Biochemist: What surface does this antibody Fv cover on its target, an acyltransferase from an unclassified Dysgonomonas?

Structural biologist: Mostly strands and loops, with charged side chains around a few hydrophobic ones. All structures and binding outcomes here are computed, not measured.

Biochemist: The target sequence is MLKKIVKKILGMEAPKPDLTYLQYIDNKGSHLKNGFALRVDIPVPGKKYVTLGKDSMLSGTIVFESEEGHVSIGNESNFSPGALLICRESIIIEDNVFISWGCTICDHGSHSLYYMDRRDDYQVMLDNYKNQRNINIGKDWDTVDVRPVRICSDAWIGMNTVIMQGVTIGRGAIIGANSVIKQDVPEFTIVAGNPAQTVAKLPNI

The starting Fv, numbered sequentially along each chain, is VH: EVQLQQSGPELVKPGASVKMSCKASGYTFTSYSMHWVKQKPGQGLEWIGYIYPSDNDPKYNEKFKGKATLTSDKSSSTAYMELSSLTSEDSAVYYCARRFVLDYWGQGTLVTVSA VL: DIVMTQSPATLSVTPGDRVSLSCRASQSIMGQLHWYRQKSHESPRLLIKYASTLESGIPSRFSGSGSGSDFTLSINSVEPEDVGVYYCQNSFRFLLTFGSGTKLEIK

Modelled complex:
Amino acid sequence: MLKKIVKKILGMEAPKPDLTYLQYIDNKGSHLKNGFALRVDIPVPGKKYVTLGKDSMLSGTIVFESEEGHVSIGNESNFSPGALLICRESIIIEDNVFISWGCTICDHGSHSLYYMDRRDDYQVMLDNYKNQRNINIGKDWDTVDVRPVRICSDAWIGMNTVIMQGVTIGRGAIIGANSVIKQDVPEFTIVAGNPAQTVAKLPNI
Amino acid sequence: EVQLQQSGPELVKPGASVKMSCKASGYTFTSYSMHWVKQKPGQGLEWIGYIYPSDNDPKYNEKFKGKATLTSDKSSSTAYMELSSLTSEDSAVYYCARRFVLDYWGQGTLVTVSA
Amino acid sequence: DIVMTQSPATLSVTPGDRVSLSCRASQSIMGQLHWYRQKSHESPRLLIKYASTLESGIPSRFSGSGSGSDFTLSINSVEPEDVGVYYCQNSFRFLLTFGSGTKLEIK
Repeated sequence: MLKKIVKKILGMEAPKPDLTYLQYIDNKGSHLKNGFALRVDIPVPGKKYVTLGKDSMLSGTIVFESEEGHVSIGNESNFSPGALLICRESIIIEDNVFISWGCTICDHGSHSLYYMDRRDDYQVMLDNYKNQRNINIGKDWDTVDVRPVRICSDAWIGMNTVIMQGVTIGRGAIIGANSVIKQDVPEFTIVAGNPAQTVAKLPNI
Repeated sequence: EVQLQQSGPELVKPGASVKMSCKASGYTFTSYSMHWVKQKPGQGLEWIGYIYPSDNDPKYNEKFKGKATLTSDKSSSTAYMELSSLTSEDSAVYYCARRFVLDYWGQGTLVTVSA
Repeated sequence: DIVMTQSPATLSVTPGDRVSLSCRASQSIMGQLHWYRQKSHESPRLLIKYASTLESGIPSRFSGSGSGSDFTLSINSVEPEDVGVYYCQNSFRFLLTFGSGTKLEIK
């Protein structure tokens, strides 16, 4: 009792999984840890939004902001606490990938570059909230670029990295912590920073 | 309602070029990739490549590099494919289709290469 | 390139039969597998996406299964309208290849 209360006060207690999300997952033997969460803003009955391989460990959060989105996670990959996938089209995480704490991977630009479009988006969200509808129903995506993201096998994504839409992280690539990745990263290459720069090349093994 | 309307059939001579169109409606043209697929008479499907209309960034199946050129026009919501140096092997129906899942298809454009 | 191998090449059935169509990838494609039906003189139509998700508007007699490199499309009670050629397609790493197709015909 006391240990549990102290953890709650300090914010250390992991969120309990919302098991209703299991209907959206095709799981071939991966492990959904206590911190794992799945949010489906516009659910389609019977749709499998997430396909999981074998023996991956999932502790982060996956968010679907469309009816069409899909996330694939392969075998023996690690999806750390505080990591976030935001999907409208497709995010593919292959085998033996390490996604470290606090990473954000998003397959779209989120909002328009023009502030008036963002004001319109907010009014749609506000109206939905006031009428007890999902916040994202009827959002205008006309101004938002959507491009799939792929993280190839054996990649290591350092903590608090942001991966932007349309990026492919090549096999065995290493991304330094706190990086912002806006361009493809070649296989067996270390990049870091914002903007991300090549730090080194690795042996192709 | 998503619709992909393709241009009409083409009868062309060997060595010539042809450019076909795919006009999209019912969705945000610039948000998704547009793909092109070849089907020779009585045969299967062969992926040519795709383009992102937002920045006209095409990608090609290696087999079709140098044969196909993909472009798009945001203002008319239209994707284009040009086939060059035509031979009888290019006689086929060519489809446009949306997204990597290919969830919506045009009706196809028949190209006939005849001497 | 990932080679998609479909079998059988032709399947002759009676209405009401339960049938299974096979699709094998030359390597694991992580459920990035989609199924289409093409009726004579028509464009292909998406049936199943991501190995097992039924596309909106497709009858529930269609289902998909499989993982890794081995996939199956099932029709639990074939109807005459199901005649056509069935293609599998991978989108793994966003490079697309199709199987050679399975022709479904009525005896």

Would heavy-chain R99S with light-chain R93T make the binder better?

Structural biologist: Probably not; it looks far worse. In the starting design, our first reference, heavy-chain R99 forms a salt bridge with target E89, and light-chain R93 with target E94. The variant has no reliable pose, perhaps because both charge pairs disappear.

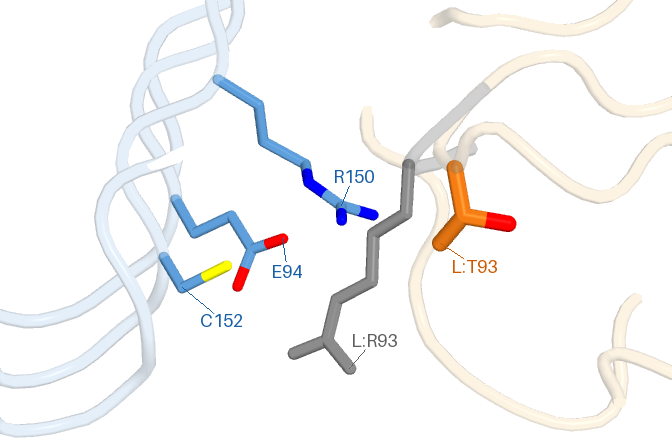
Light-chain R93T laid onto the reference pose near target E94 and R150, with the old side chain gray, the new orange and target residues blue. Here and below, any dashes link polar atoms that lie close in one sampled model; the description keeps to bonds found in a majority of the models.

Biochemist: Is binding impaired by light-chain G31A?

Structural biologist: Yes, it is predicted to be. This CDR-L1 glycine only grazes target T51, and the alanine variant cannot be placed confidently. Space or backbone flexibility may matter, but the contacts don't say.

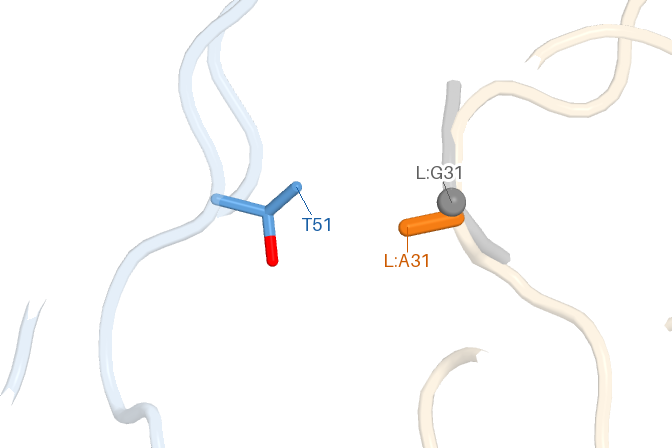
Light-chain G31A beside target T51.

Biochemist: Would light-chain T53D likely compromise the hold on the target?

Structural biologist: Yes, the predicted hold weakens. The CDR-L2 threonine rests against target K47 and hydrogen-bonds to the K48 backbone. Aspartate might seem suited to those lysines, but its pose is uncertain and the loss unexplained.

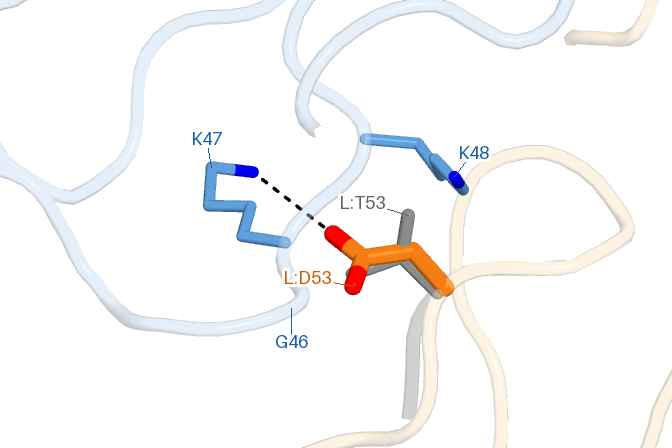
Light-chain T53D near target G46, K47 and K48.

Biochemist: Is heavy-chain T28R with R99K likely to strengthen binding?

Structural biologist: Yes, the predicted gain is large, making this the reference. In CDR-H1, T28 contacts only target D142, whereas arginine also reaches Y114 and T143 and forms a salt bridge with D117. Heavy-chain K99 stays against target E89, and heavy-chain S31 gains backbone bonds to target D142 and V146. Long, positive side chains plausibly suit these acidic surroundings, though neither edit can take sole credit.

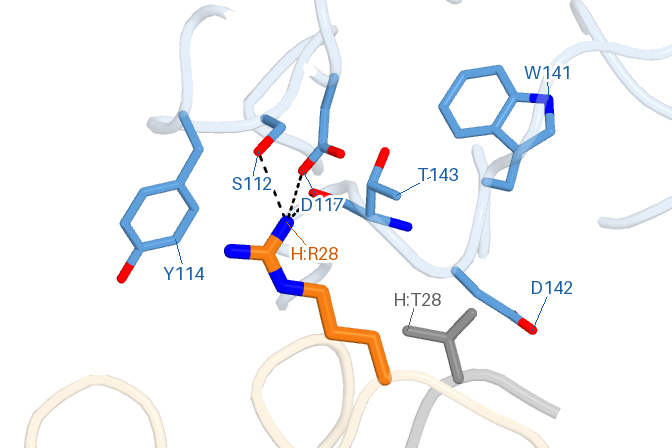
Heavy-chain T28R among target Y114, D117, D142 and T143.

Biochemist: What's the binding outcome of light-chain T53N?

Structural biologist: A predicted improvement, and the new reference. In the previous one, threonine only lies against target K47. Asparagine touches both K47 and K48 and restores the hydrogen bond to the K48 backbone. Its amide can donate such a bond, which aspartate's carboxylate cannot, and that may explain their different outcomes.

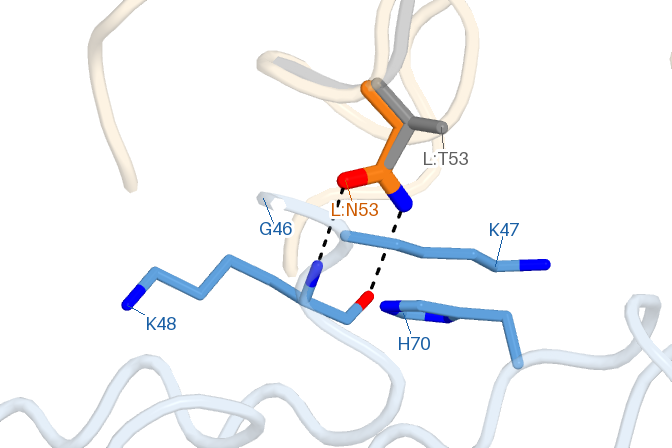
Light-chain T53N near target K47, K48 and H70.

Biochemist: Do heavy-chain G26W, Y32P and S54A with light-chain Y50T improve complementarity?

Structural biologist: No, modelled binding is much worse. Heavy-chain Y32 hydrogen-bonds to target R88 and leans on V146, while neither the proline nor the new tryptophan makes lasting contact. Heavy-chain A54 loses serine's bond to target R147, and light-chain T50 keeps target H70 but loses the E89 backbone bond. These losses probably add up.

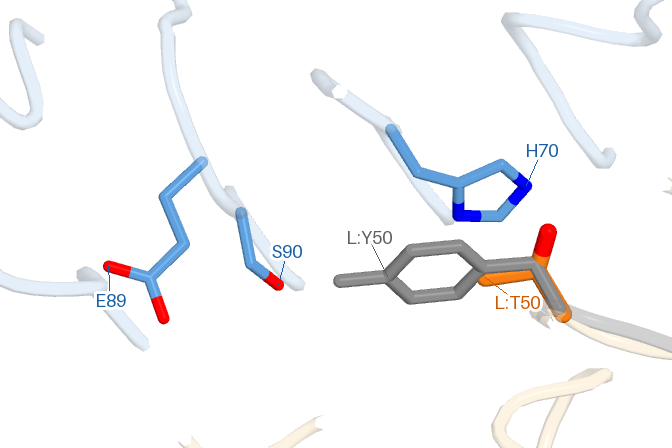
Light-chain Y50T near target H70, E89 and S90.

Biochemist: Would heavy-chain Y32K and D55E with light-chain M30W and F94L make a better binder?

Structural biologist: Probably not; it looks far worse. Heavy-chain K32 trades target R88 and V146 for a salt bridge with D142, while heavy-chain E55 still pairs with target R147. Light-chain W30 leaves methionine's site along target S72 and I73 for G53 and N75, and light-chain L94 loses target V149. The new contacts apparently cannot replace the old.

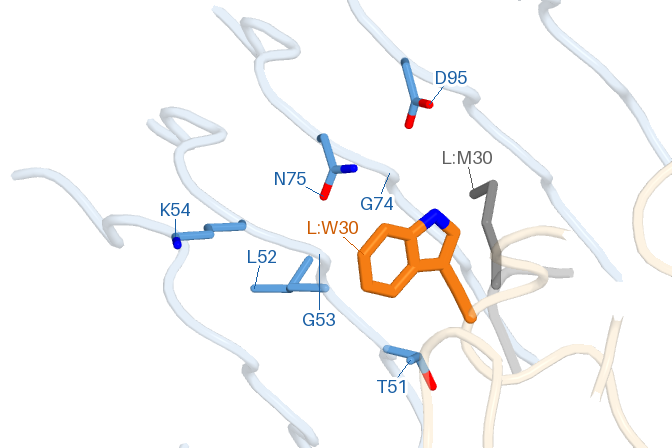
Light-chain M30W near target G53, G74 and N75.

Biochemist: Is binding impaired by heavy-chain Y32V and S54Y with light-chain Y50E and F94Y?

Structural biologist: Yes, severely, in the prediction. Heavy-chain V32 loses steady contact, heavy-chain Y54 exchanges the target R147 bond for packing on L113, and light-chain E50 loses the target E89 backbone bond. Light-chain Y94 adds hydrogen bonds to target S90 and V149, but its own effect cannot be separated.

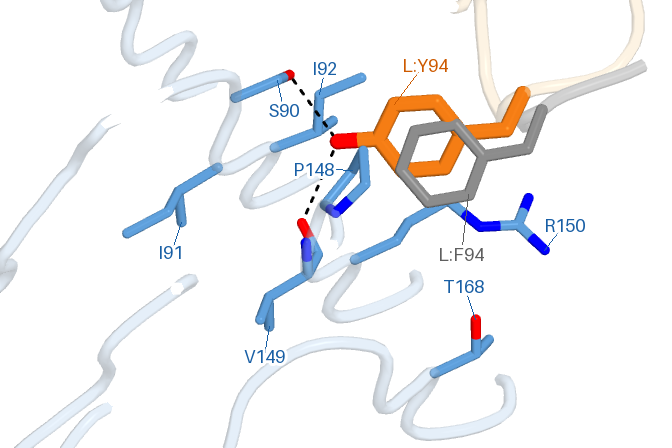
Light-chain F94Y among target S90, I92, P148, V149 and R150.

Biochemist: Would heavy-chain R28T, N56D and K99H with light-chain N53T compromise the hold?

Structural biologist: Very likely; the predicted drop is large, with no dependable pose. Heavy-chain N56 has no steady contact to lose, but the other edits undo earlier gains, including the salt bridge heavy-chain K99 makes with target E68 in the reference. Histidine is shorter and mostly neutral, so probably substitutes poorly.

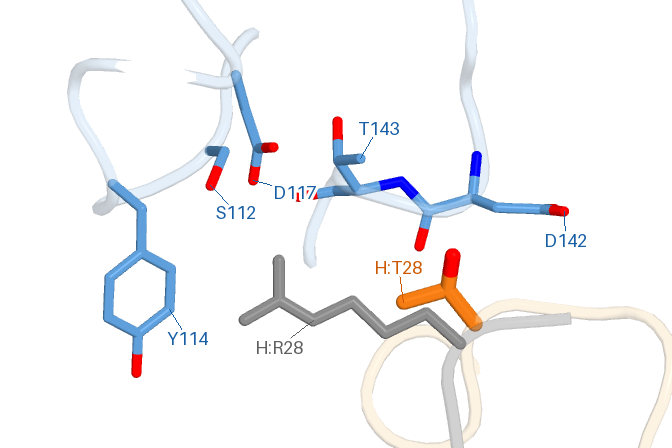
Heavy-chain R28T laid onto the reference pose near target D117, D142 and T143.

Biochemist: Are heavy-chain T30Y, Y32I and S54Y with light-chain R93F likely to strengthen binding?

Structural biologist: No, they probably weaken it greatly. Heavy-chain Y30 gains a hydrogen bond to target S112, but heavy-chain I32 and Y54 give up those to target R88 and R147. Light-chain F93 stays on target R150 and loses the E94 salt bridge. Added bulk seems a poor exchange for these polar partners.

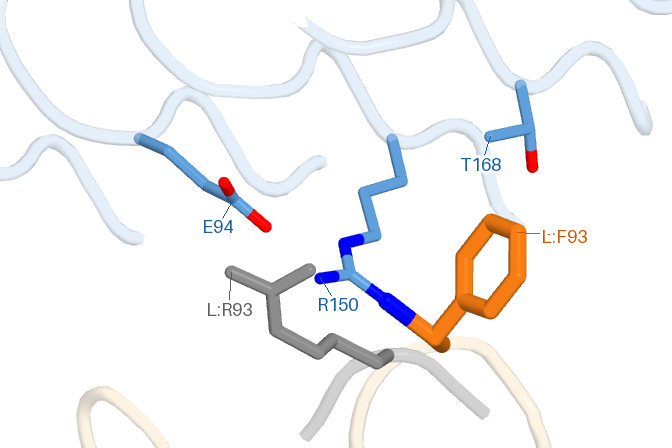
Light-chain R93F near target E94 and R150.

Biochemist: What's the outcome of heavy-chain S31L, Y32F and K99Y with light-chain F94Y?

Structural biologist: A large predicted reduction, without a trustworthy pose. The heavy-chain edits remove the serine hydroxyl that bonds to target backbone at D142 and V144, the tyrosine hydroxyl facing R88, and the charge facing E68. Any of these could matter.

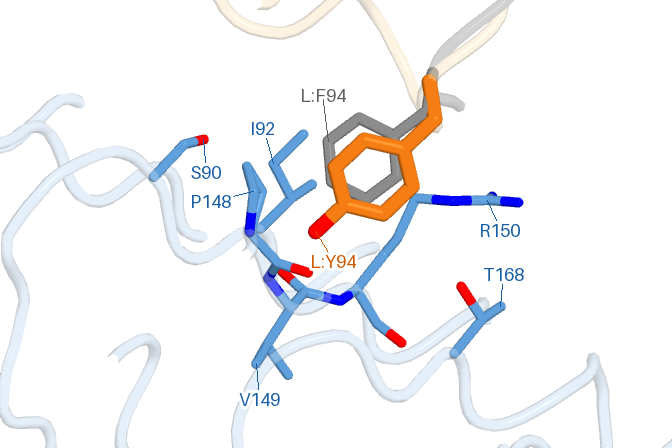
Light-chain F94Y laid onto the reference pose near target S90, I92 and P148.

Biochemist: Do heavy-chain S31F, S54R and F100S with light-chain Y50V improve complementarity?

Structural biologist: No, computed binding falls sharply and the pose is unresolved. The edits remove rings that rest on target P148 and H70. Phenylalanine may also crowd the target backbone around V144, and arginine may repel target R147.

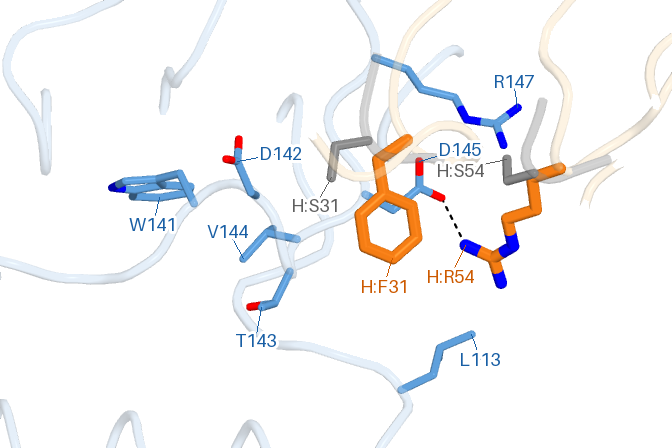
Heavy-chain S31F and S54R near target D142, V144, D145 and R147.

Biochemist: Would light-chain M30I, Q32N, S91N and F94Y make the binder better?

Structural biologist: Probably, yes, and this becomes the reference. Light-chain I30 keeps target S72, I73 and G74, gaining T51 but losing I92 and E94. Light-chain N32 preserves the bond to target S72, and light-chain N91 just brushes target I92. In CDR-L3, Y94 retains phenylalanine's packing and adds hydrogen bonds to target S90 and the V149 backbone. That could help, but the edit is never isolated and also appears in two much poorer variants.

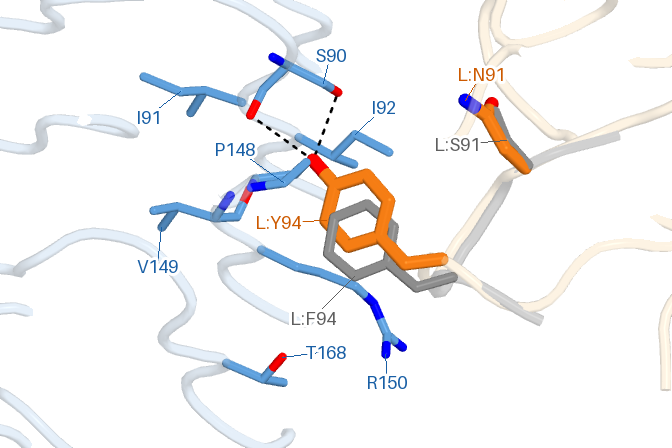
Light-chain F94Y and S91N near target S90, I92, P148 and V149.

Biochemist: Is binding impaired by light-chain Y50H?

Structural biologist: No, it is predicted to be preserved, and the reference stays. Both rings lie against target H70, so either seems adequate.

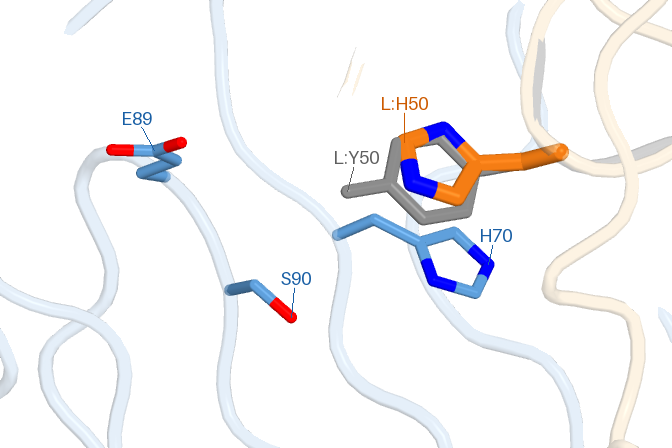
Light-chain Y50H near target H70, E89 and S90.

Biochemist: Which design comes out best?

Structural biologist: The one with heavy-chain T28R and R99K and light-chain M30I, Q32N, T53N, S91N and F94Y. Its modelled interface is confident, and its predicted binding far exceeds the start's. Its sequence is VH: EVQLQQSGPELVKPGASVKMSCKASGYRFTSYSMHWVKQKPGQGLEWIGYIYPSDNDPKYNEKFKGKATLTSDKSSSTAYMELSSLTSEDSAVYYCARKFVLDYWGQGTLVTVSA VL: DIVMTQSPATLSVTPGDRVSLSCRASQSIIGNLHWYRQKSHESPRLLIKYASNLESGIPSRFSGSGSGSDFTLSINSVEPEDVGVYYCQNNFRYLLTFGSGTKLEIK

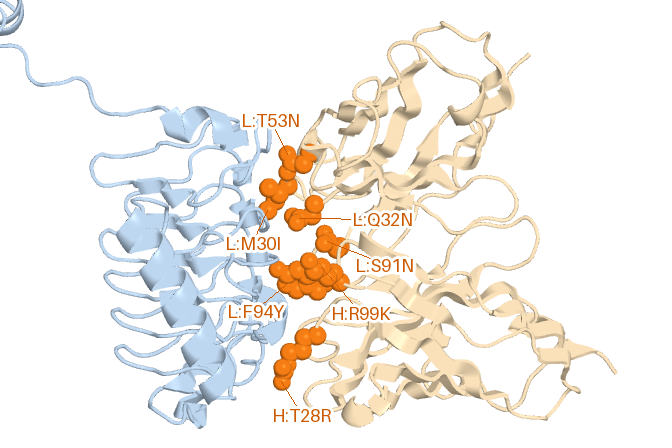
The final complex, with the target pale blue, the binder pale orange and side chains differing from the start as orange spheres.

Biochemist: So what does this target want from a binder?

Structural biologist: On the heavy chain, the predictions favor arginine at 28 against target D142 and T143, and lysine at 99 by target E68 and E89. They favor keeping heavy-chain S31 against the target backbone, Y32 on target R88, S54 and D55 on target R147, and F100 on target P148.

On the light chain, they favor an aliphatic residue at 30 along target S72 to G74, an amide at 32 for target S72, a ring at 50 on target H70, asparagine at 53 for the target K48 backbone, and tyrosine at 94 over target I92 and P148.

They disfavor light-chain alanine at 31 and aspartate at 53. Replacing heavy-chain S31, Y32 or S54, or removing the positive charge at heavy-chain 99 or light-chain 93, also looks risky, though that evidence comes only from combined edits.